Nanobody design against a Pseudonocardiaceae cysteine hydrolase

The target, a cysteine hydrolase or possibly one domain of it: MRTSQSALVVMDYQEAIAAGCPSTPAALKKTVDAITRARAAQVPVILCRVVLRAGGVGVGAGNAMLSAVARSGAFAPGAPTAEFCAGIGTDEAIVVDKRRISAFAGSDLDGVLRSLEVDTVVLAGLYTSGVVLSTLREAADKDLGAVILSDACADPDPDLHDTLMATVFPTQAVVQDVDSWAVALDGSR

The starting nanobody (VHH): QVQLQESGGGLVQPGGSLRLSCAASGSIFNISFMGWYRQVPGKERELVATISVSGRTLFADSARGRFTISRGNAKNTVYLQMNNLKPEDTAVYYCWSFKMGYGVYSTWGQGTQVTVSS

The predicted pose of the binder on its target:
């Protein structure tokens, strides 16, 4: 009998993205706690970040937003704007570079999850209406179970964040705060 | 819209010092990074230094050890202290700012001339 396997997927906790969202300091504190709790329970931690190829290779002109991101240089390899937020520990973490809004699109996340035999993704990220929403939708289309850590996500629009957590995300995920998730995690060991 | 006002450029002898200032105004909420680039006529702009809202800095090799960068109390002003200036530091220095929300917004100042002449 196969037991369920989850991974904590922390998305886009990067300097530039965090600075665009006033709620990030509170969410970052919860995300760091989630990472600590995941490691203590031997749950894999995957850190996803936006890093574009040098010169914006792979970004088509038809994507106006991503084209502007590429031209800014803010997410070029080595850019300080693309560094993980202070406090995100990379020790013993798997790092996945992504190039789109969804953590799956054009990245090796799917392969990493397969190699770890993960059937449930636990999502934390910036912004709730961006990477979290897109990644949840794609995870659902891949028949993955999903948990959203409501207080480890943040969005520049707190009303939009609350709406997604209350109305949209529960149709495809278990929505709970970090403390509730961590208690359930400890009990299942 | 962000507007950048640079000041502090000028003429200095080799070995001297200058302090550049750049103040951001307008829609300054959530400016994430500020910094300085420089341009010598006929060449591309090059990084001199940047500083994040969290205080993390990056310096070009040519500036490391001689220049320091800091943000003011309101985090919408950036200072570049340039010490031990050399003739090769002669350039137009541009303030740069960057913020991200649902989109990306970057802004350049008009530039200030720094001239280091023997």

The site is a patch of helices and loops. The binder's CDR1 and CDR2 sit by target Glu15, Ala16, Pro80, Thr81 and Glu83. CDR3 covers a mostly nonpolar surface around target Ile17, Val69, Ala74 and Phe75, and reaches over to Tyr127, Asp155 and Pro156. Numbering is sequential along each chain and follows no antibody scheme.

All structures and outcomes here come from computation, with nothing measured at the bench. Each variant is made from the best design so far, the baseline, and compared with it.

Variant 1. F33G in CDR1 comes with F98H and V104W in CDR3. Binder Phe33 lies against target Glu15, Ala16, Pro80 and Thr81, Phe98 against Ala16, Ser72, Ala74 and Thr81, and Val104 against Val69. The variant scores far below the baseline. No reliable binding pose emerges. Stripping one ring, making another polar and adding bulk could each hurt, and their effects cannot be separated.

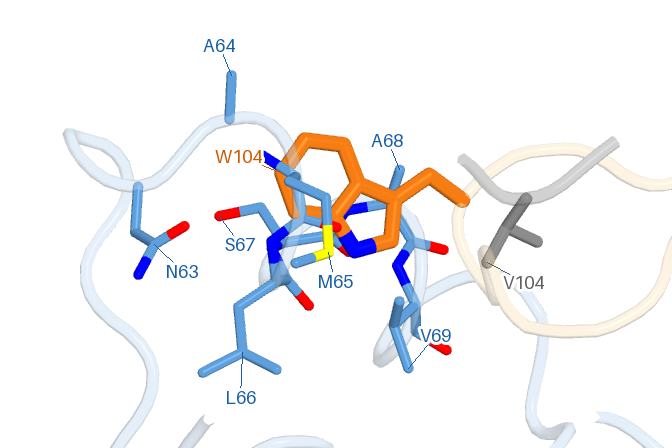
V104W laid onto the earlier pose near target Met65, Ala68 and Val69, with the old side chain gray, the new one orange and target residues blue. Here and below, any dashes link polar atoms that lie close in one sampled model; the text goes by what most predictions agree on, which may be fewer bonds.

Variant 2. T50M changes a CDR2 residue that grazes target Pro80, and V104H changes the valine resting on target Val69. The result is a predicted loss. The binder's placement is uncertain, though histidine is plausibly too polar a partner for a valine side chain.

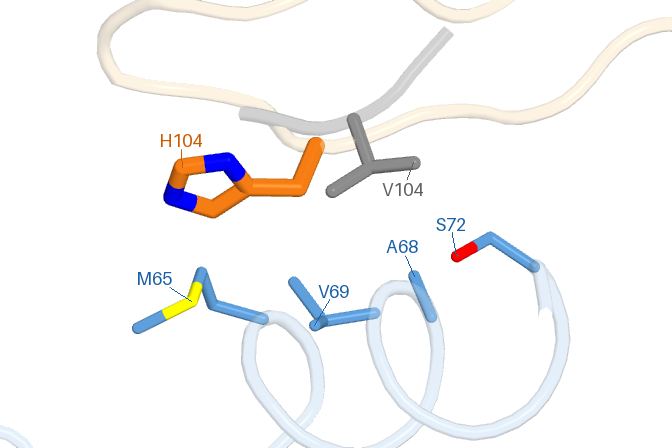
V104H beside target Met65, Ala68, Val69 and Ser72.

Variant 3. S54D and R56Y in CDR2 accompany M100G in CDR3. Binder Ser54 only skims target Glu15, Arg56 forms salt bridges with Glu15 and Glu83, and Met100 contacts Ala16, Ile17 and Phe75. This variant is predicted to bind much more weakly. Its contacts cannot be trusted, but removing both a charge partner and a hydrophobic side chain is a likely cause.

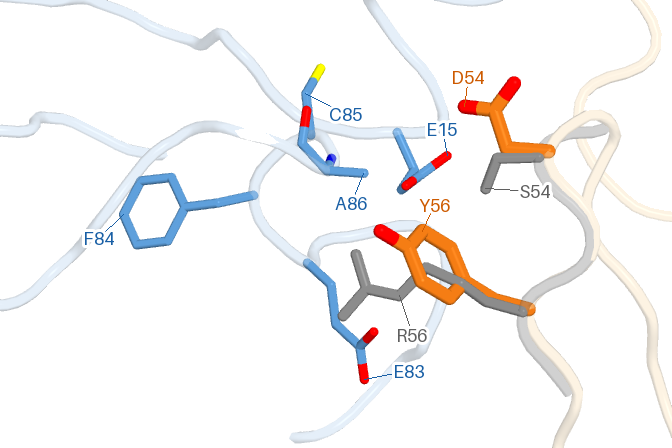
R56Y and S54D, overlaid on the earlier pose, near target Glu15 and Glu83.

Variant 4. N30D in CDR1 and G101P in CDR3 replace residues in marginal contact with target Ala19 and Tyr127, respectively. The pair scores below the baseline. Asp30 makes no lasting contact, while Pro101 meets target Pro156 and binder Leu47 picks up Pro80. However, binder Tyr102 loses its hydrogen bond and packing with Asp155, and Arg56 loses its bridge to Glu83. Proline may restrict the loop in a way that displaces the neighboring tyrosine.

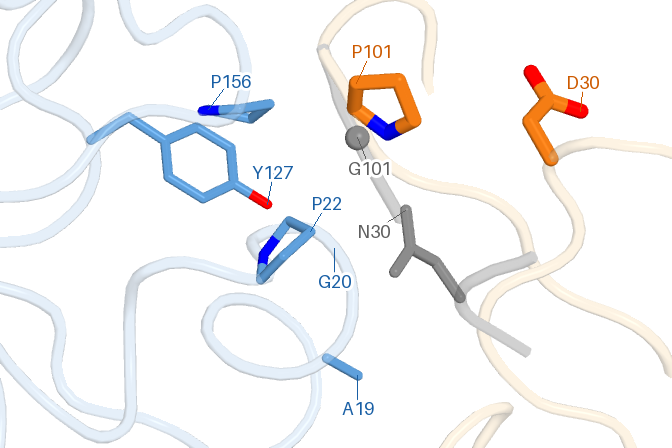
G101P and N30D with target Ala19, Gly20, Tyr127 and Pro156.

Variant 5. F98R, G101Y and Y102Q all fall in CDR3. Binder Phe98 sits among target Ala16, Ser72, Ala74 and Thr81, Gly101 brushes Tyr127, and Tyr102 lies against Tyr127 and Pro156 while hydrogen bonding to Asp155. A large predicted loss follows. There is no dependable pose to inspect, but a charge on a mostly nonpolar patch and the missing ring at 102 are both suspects.

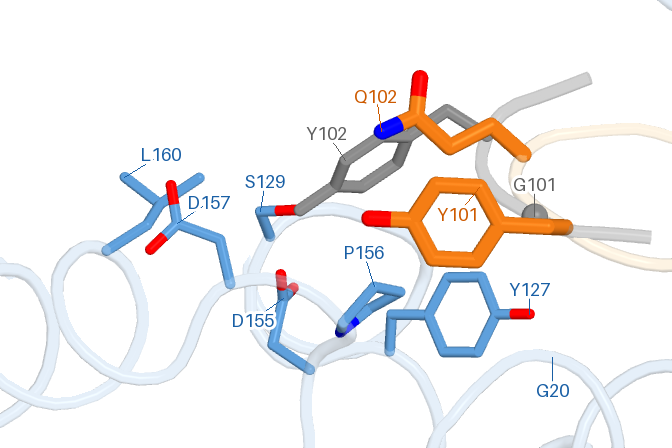
Y102Q and G101Y placed on the earlier pose, with target Tyr127, Asp155, Pro156 and Asp157.

Variant 6. F33M, R56P and G101E replace the ring over target Ala16 and Thr81, the arginine paired with Glu15 and Glu83, and the glycine beside Tyr127. Binding is predicted to be weaker. The complex is poorly defined. Proline cannot keep the salt bridges, though any of these replacements might contribute.

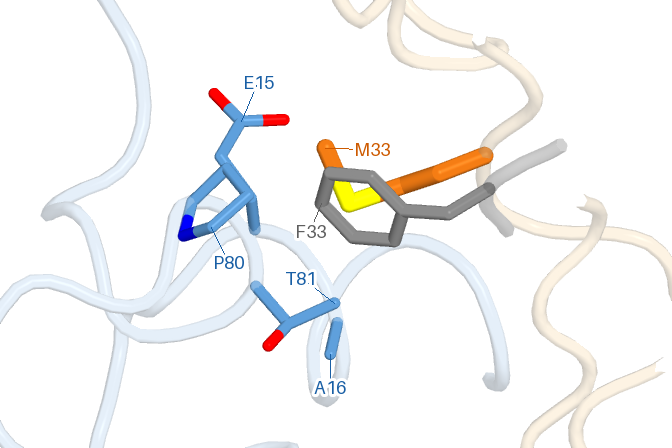
F33M among target Glu15, Ala16, Pro80 and Thr81.

Variant 7. Y102E alone replaces the CDR3 tyrosine that contacts target Tyr127, Asp155 and Pro156. It scores below the baseline. Although no convincing pose is found, the loss belongs to this position. Glutamate probably gives up the ring's packing and brings a negative charge close to Asp155.

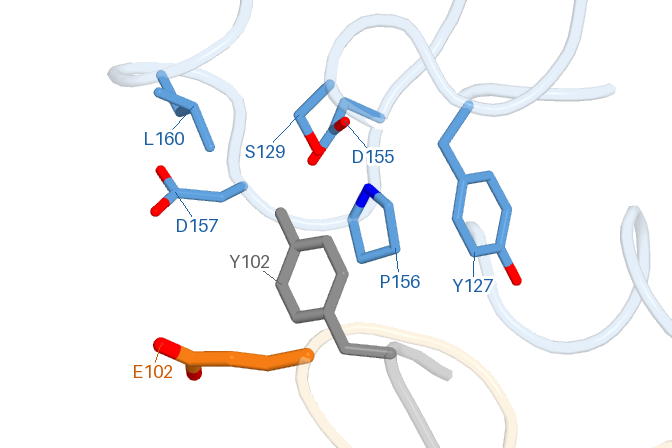
Y102E near target Tyr127, Asp155, Pro156 and Asp157.

Variant 8. S54E replaces the CDR2 serine at the fringe of target Glu15. This gives a predicted gain and becomes the baseline. Glu54 itself has no stable contact with the target. Elsewhere, binder Phe33 gains Ala19, framework Tyr37 meets Gly73 and hydrogen bonds to its backbone, and Arg56 gives up its bridge to Glu83. The benefit may come from a shift in how the binder sits, but the contacts do not show why glutamate would cause it.

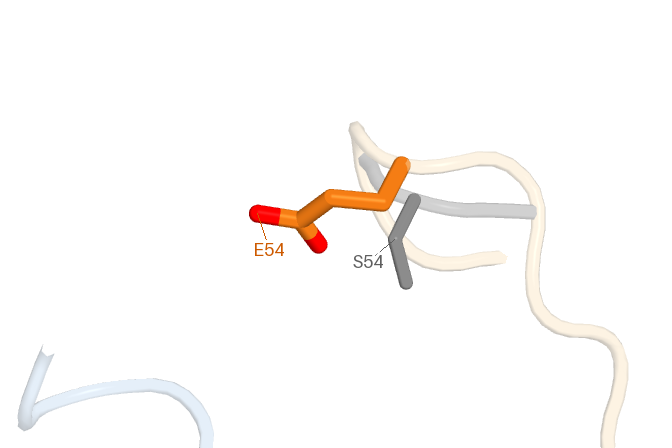
S54E with the old binder laid onto the new pose and no target residue near enough to draw.

Variant 9. S32I, R56K and Y102F span the three CDRs. In the baseline, binder Ser32 grazes target Ala19, Arg56 pairs with Glu15, and Tyr102 hydrogen bonds to Asp155 and the backbone of Asp157. The combination scores far lower. Ile32 now rests on Ala19 and Lys56 keeps the salt bridge, but Phe102 holds no steady contact. That points to the tyrosine hydroxyl as an anchor, although this variant does not isolate it.

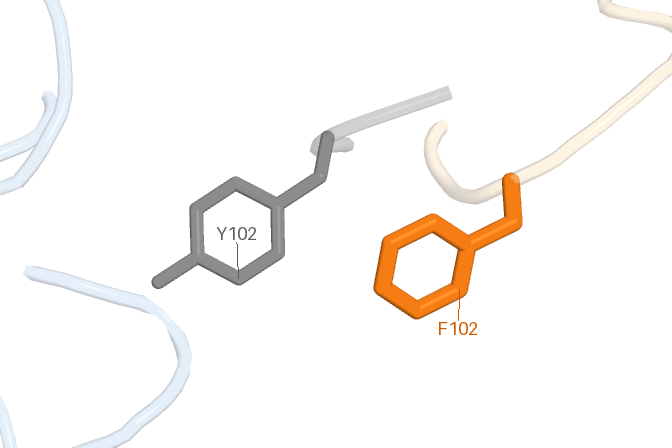
Y102F with the old binder overlaid on the new pose, where no target residue is within drawing range.

Variant 10. F33Y adds a hydroxyl to the CDR1 ring that contacts target Ala16, Ala19 and Thr81. The predicted loss is large. Tyr33 keeps those partners and adds packing on Glu15 and a hydrogen bond to its backbone, so the contacts do not explain the result. Burying the hydroxyl might cost more than the bond returns.

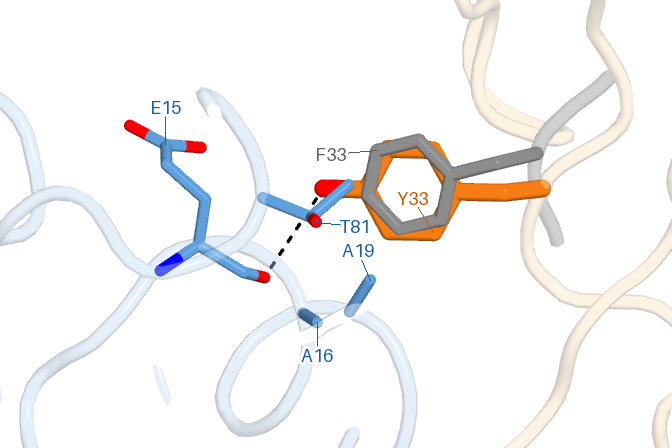
F33Y with target Glu15, Ala16, Ala19 and Thr81.

Variant 11. S32N lengthens the CDR1 residue that just reaches target Ala19. It scores about level with the baseline and is not kept. Asn32 settles against Ala19 and hydrogen bonds to its backbone. At the rim of a site, such a bond may simply replace one with water.

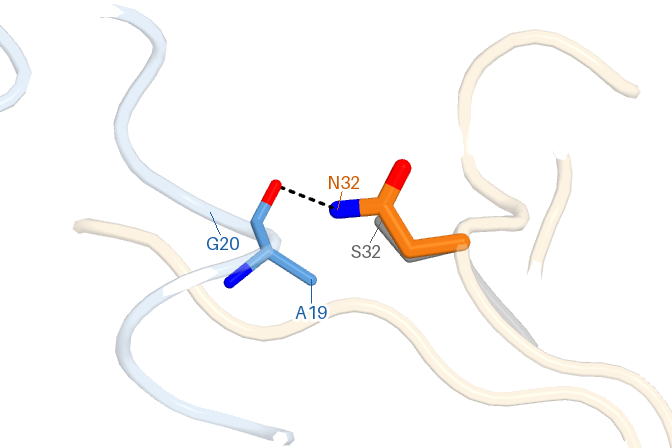
S32N beside target Ala19 and Gly20.

Variant 12. F33V shrinks the side chain on target Ala16, Ala19 and Thr81, while V104W enlarges the one on Ala68 and Val69. Much weaker binding is predicted. The pose is unreliable. As in variant 1, losing the ring at 33 is confounded with adding tryptophan at 104.

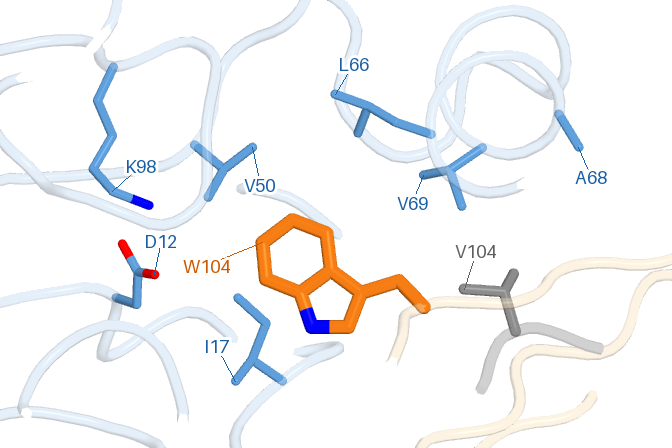
V104W near target Ile17, Leu66, Ala68 and Val69.

Variant 13. M100F, G103R and S106A are all in CDR3. Binder Met100 touches target Phe75 and hydrogen bonds through its backbone to Tyr127, Gly103 has no regular partner, and Ser106 rests on Ser72. The variant scores above the baseline, and all three replacements carry forward. Phe100 fits against Ile17, Phe75 and Tyr127, Ala106 keeps Ser72, Arg103 stays free, and binder Leu47 gains Thr81. Better filling of a hydrophobic pocket by Phe100 is a plausible reason, but the other two replacements may share the credit.

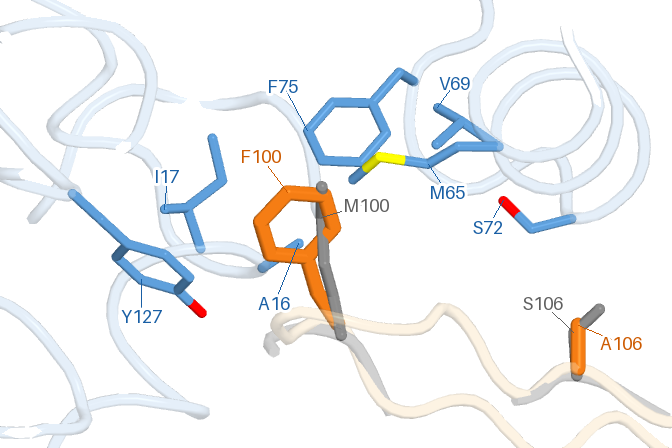
M100F and S106A with target Ile17, Met65, Ser72, Phe75 and Tyr127.

Variant 14. F98Y puts a hydroxyl on the CDR3 ring lying against target Ala16, Ser72 and Ala74. It is predicted to bind more weakly. Tyr98 retains Ser72 and Ala74 but leaves Ala16, and binder Leu47 loses Thr81. There seems to be little room here for a polar tip.

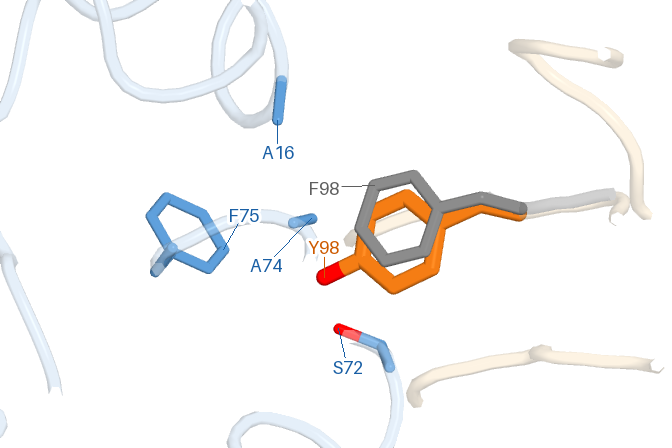
F98Y among target Ala16, Ser72, Ala74 and Phe75.

Variant 15. F98S removes that same ring, V104I extends the valine on target Ala68 and Val69, and A106Y enlarges the alanine on Ser72. Together they score far below the baseline. The binder cannot be placed with confidence. A cavity at 98 and crowding at 106 are both reasonable guesses.

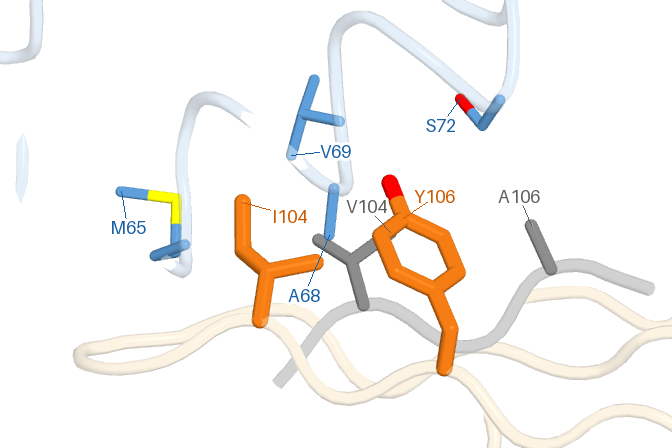
V104I and A106Y beside target Met65, Ala68, Val69 and Ser72.

Variant 16. S32D and M34L are in CDR1, where Ser32 lightly touches target Ala19 and Met34 has no consistent target contact. The outcome is a predicted gain, and both join the baseline. Asp32 sits against Ala19, while Leu34 stays out of the interface. Binder Trp96 gains Thr81, and Tyr37 loses a hydrogen bond to the backbone of target Ser72. Asn32 also reaches Ala19 without benefit, so the new charge or an indirect effect of Leu34 may matter more than that contact.

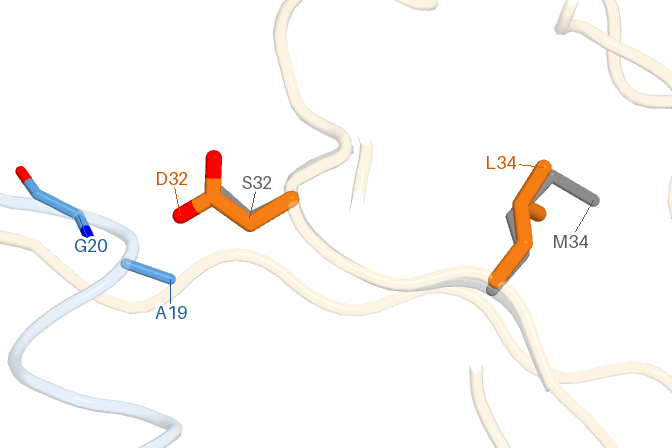
S32D and M34L with target Ala19 and Gly20.

Variant 17. R56Y replaces the CDR2 arginine that lies along target Glu15 and forms a salt bridge with it. This scores below the baseline. Tyr56 finds no steady partner, and binder Phe33 loses Thr81. The lost charge pairing is the likely cause.

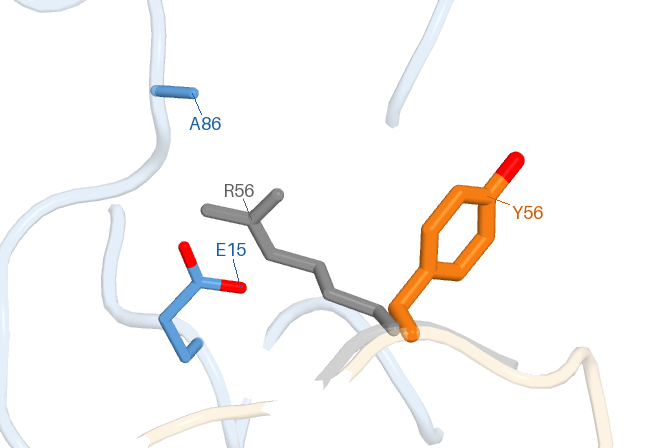
R56Y near target Glu15 and Ala86.

The best design overall is variant 16, which carries S32D, M34L, S54E, M100F, G103R and S106A. It scores far above the start, and its interface is predicted with confidence.

Its sequence: QVQLQESGGGLVQPGGSLRLSCAASGSIFNIDFLGWYRQVPGKERELVATISVEGRTLFADSARGRFTISRGNAKNTVYLQMNNLKPEDTAVYYCWSFKFGYRVYATWGQGTQVTVSS

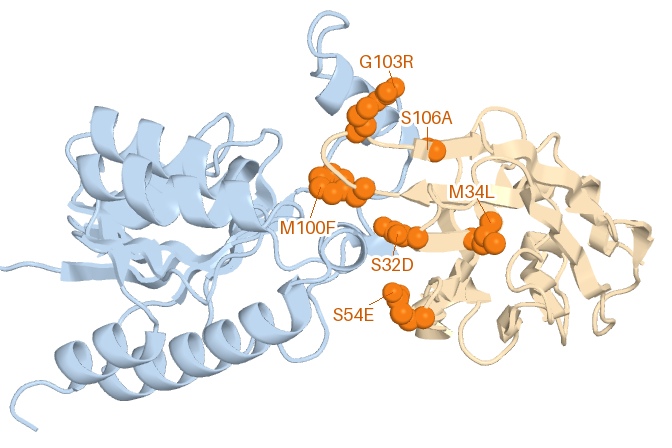
The whole final complex, with the target pale blue, the binder pale orange and side chains that differ from the start as orange spheres.

For this target, the predictions favor a core of phenylalanines: binder Phe33 on target Ala16, Ala19 and Thr81, Phe98 on Ala16, Ser72 and Ala74, and Phe100 among Ile17, Met65, Phe75 and Tyr127. They also favor polar anchors on either side, with binder Arg56 pairing with target Glu15 and Tyr102 hydrogen bonding to Asp155 and the Asp157 backbone.

Around that core, the best model keeps binder Val104 and Ala106 small against the target helix bearing Ala68, Val69 and Ser72, and draws support from binder Tyr37, Leu47, Leu58 and Trp96. Acidic residues are accepted at the binder's peripheral positions 32 and 54.

The predictions argue against adding hydroxyls at 33 or 98, giving up the positive charge at 56, or replacing Tyr102. Larger residues at 101, 104 and 106 also look unfavorable, though they appear only alongside other replacements. An extra modelled hydrogen bond is not enough reason to keep a replacement.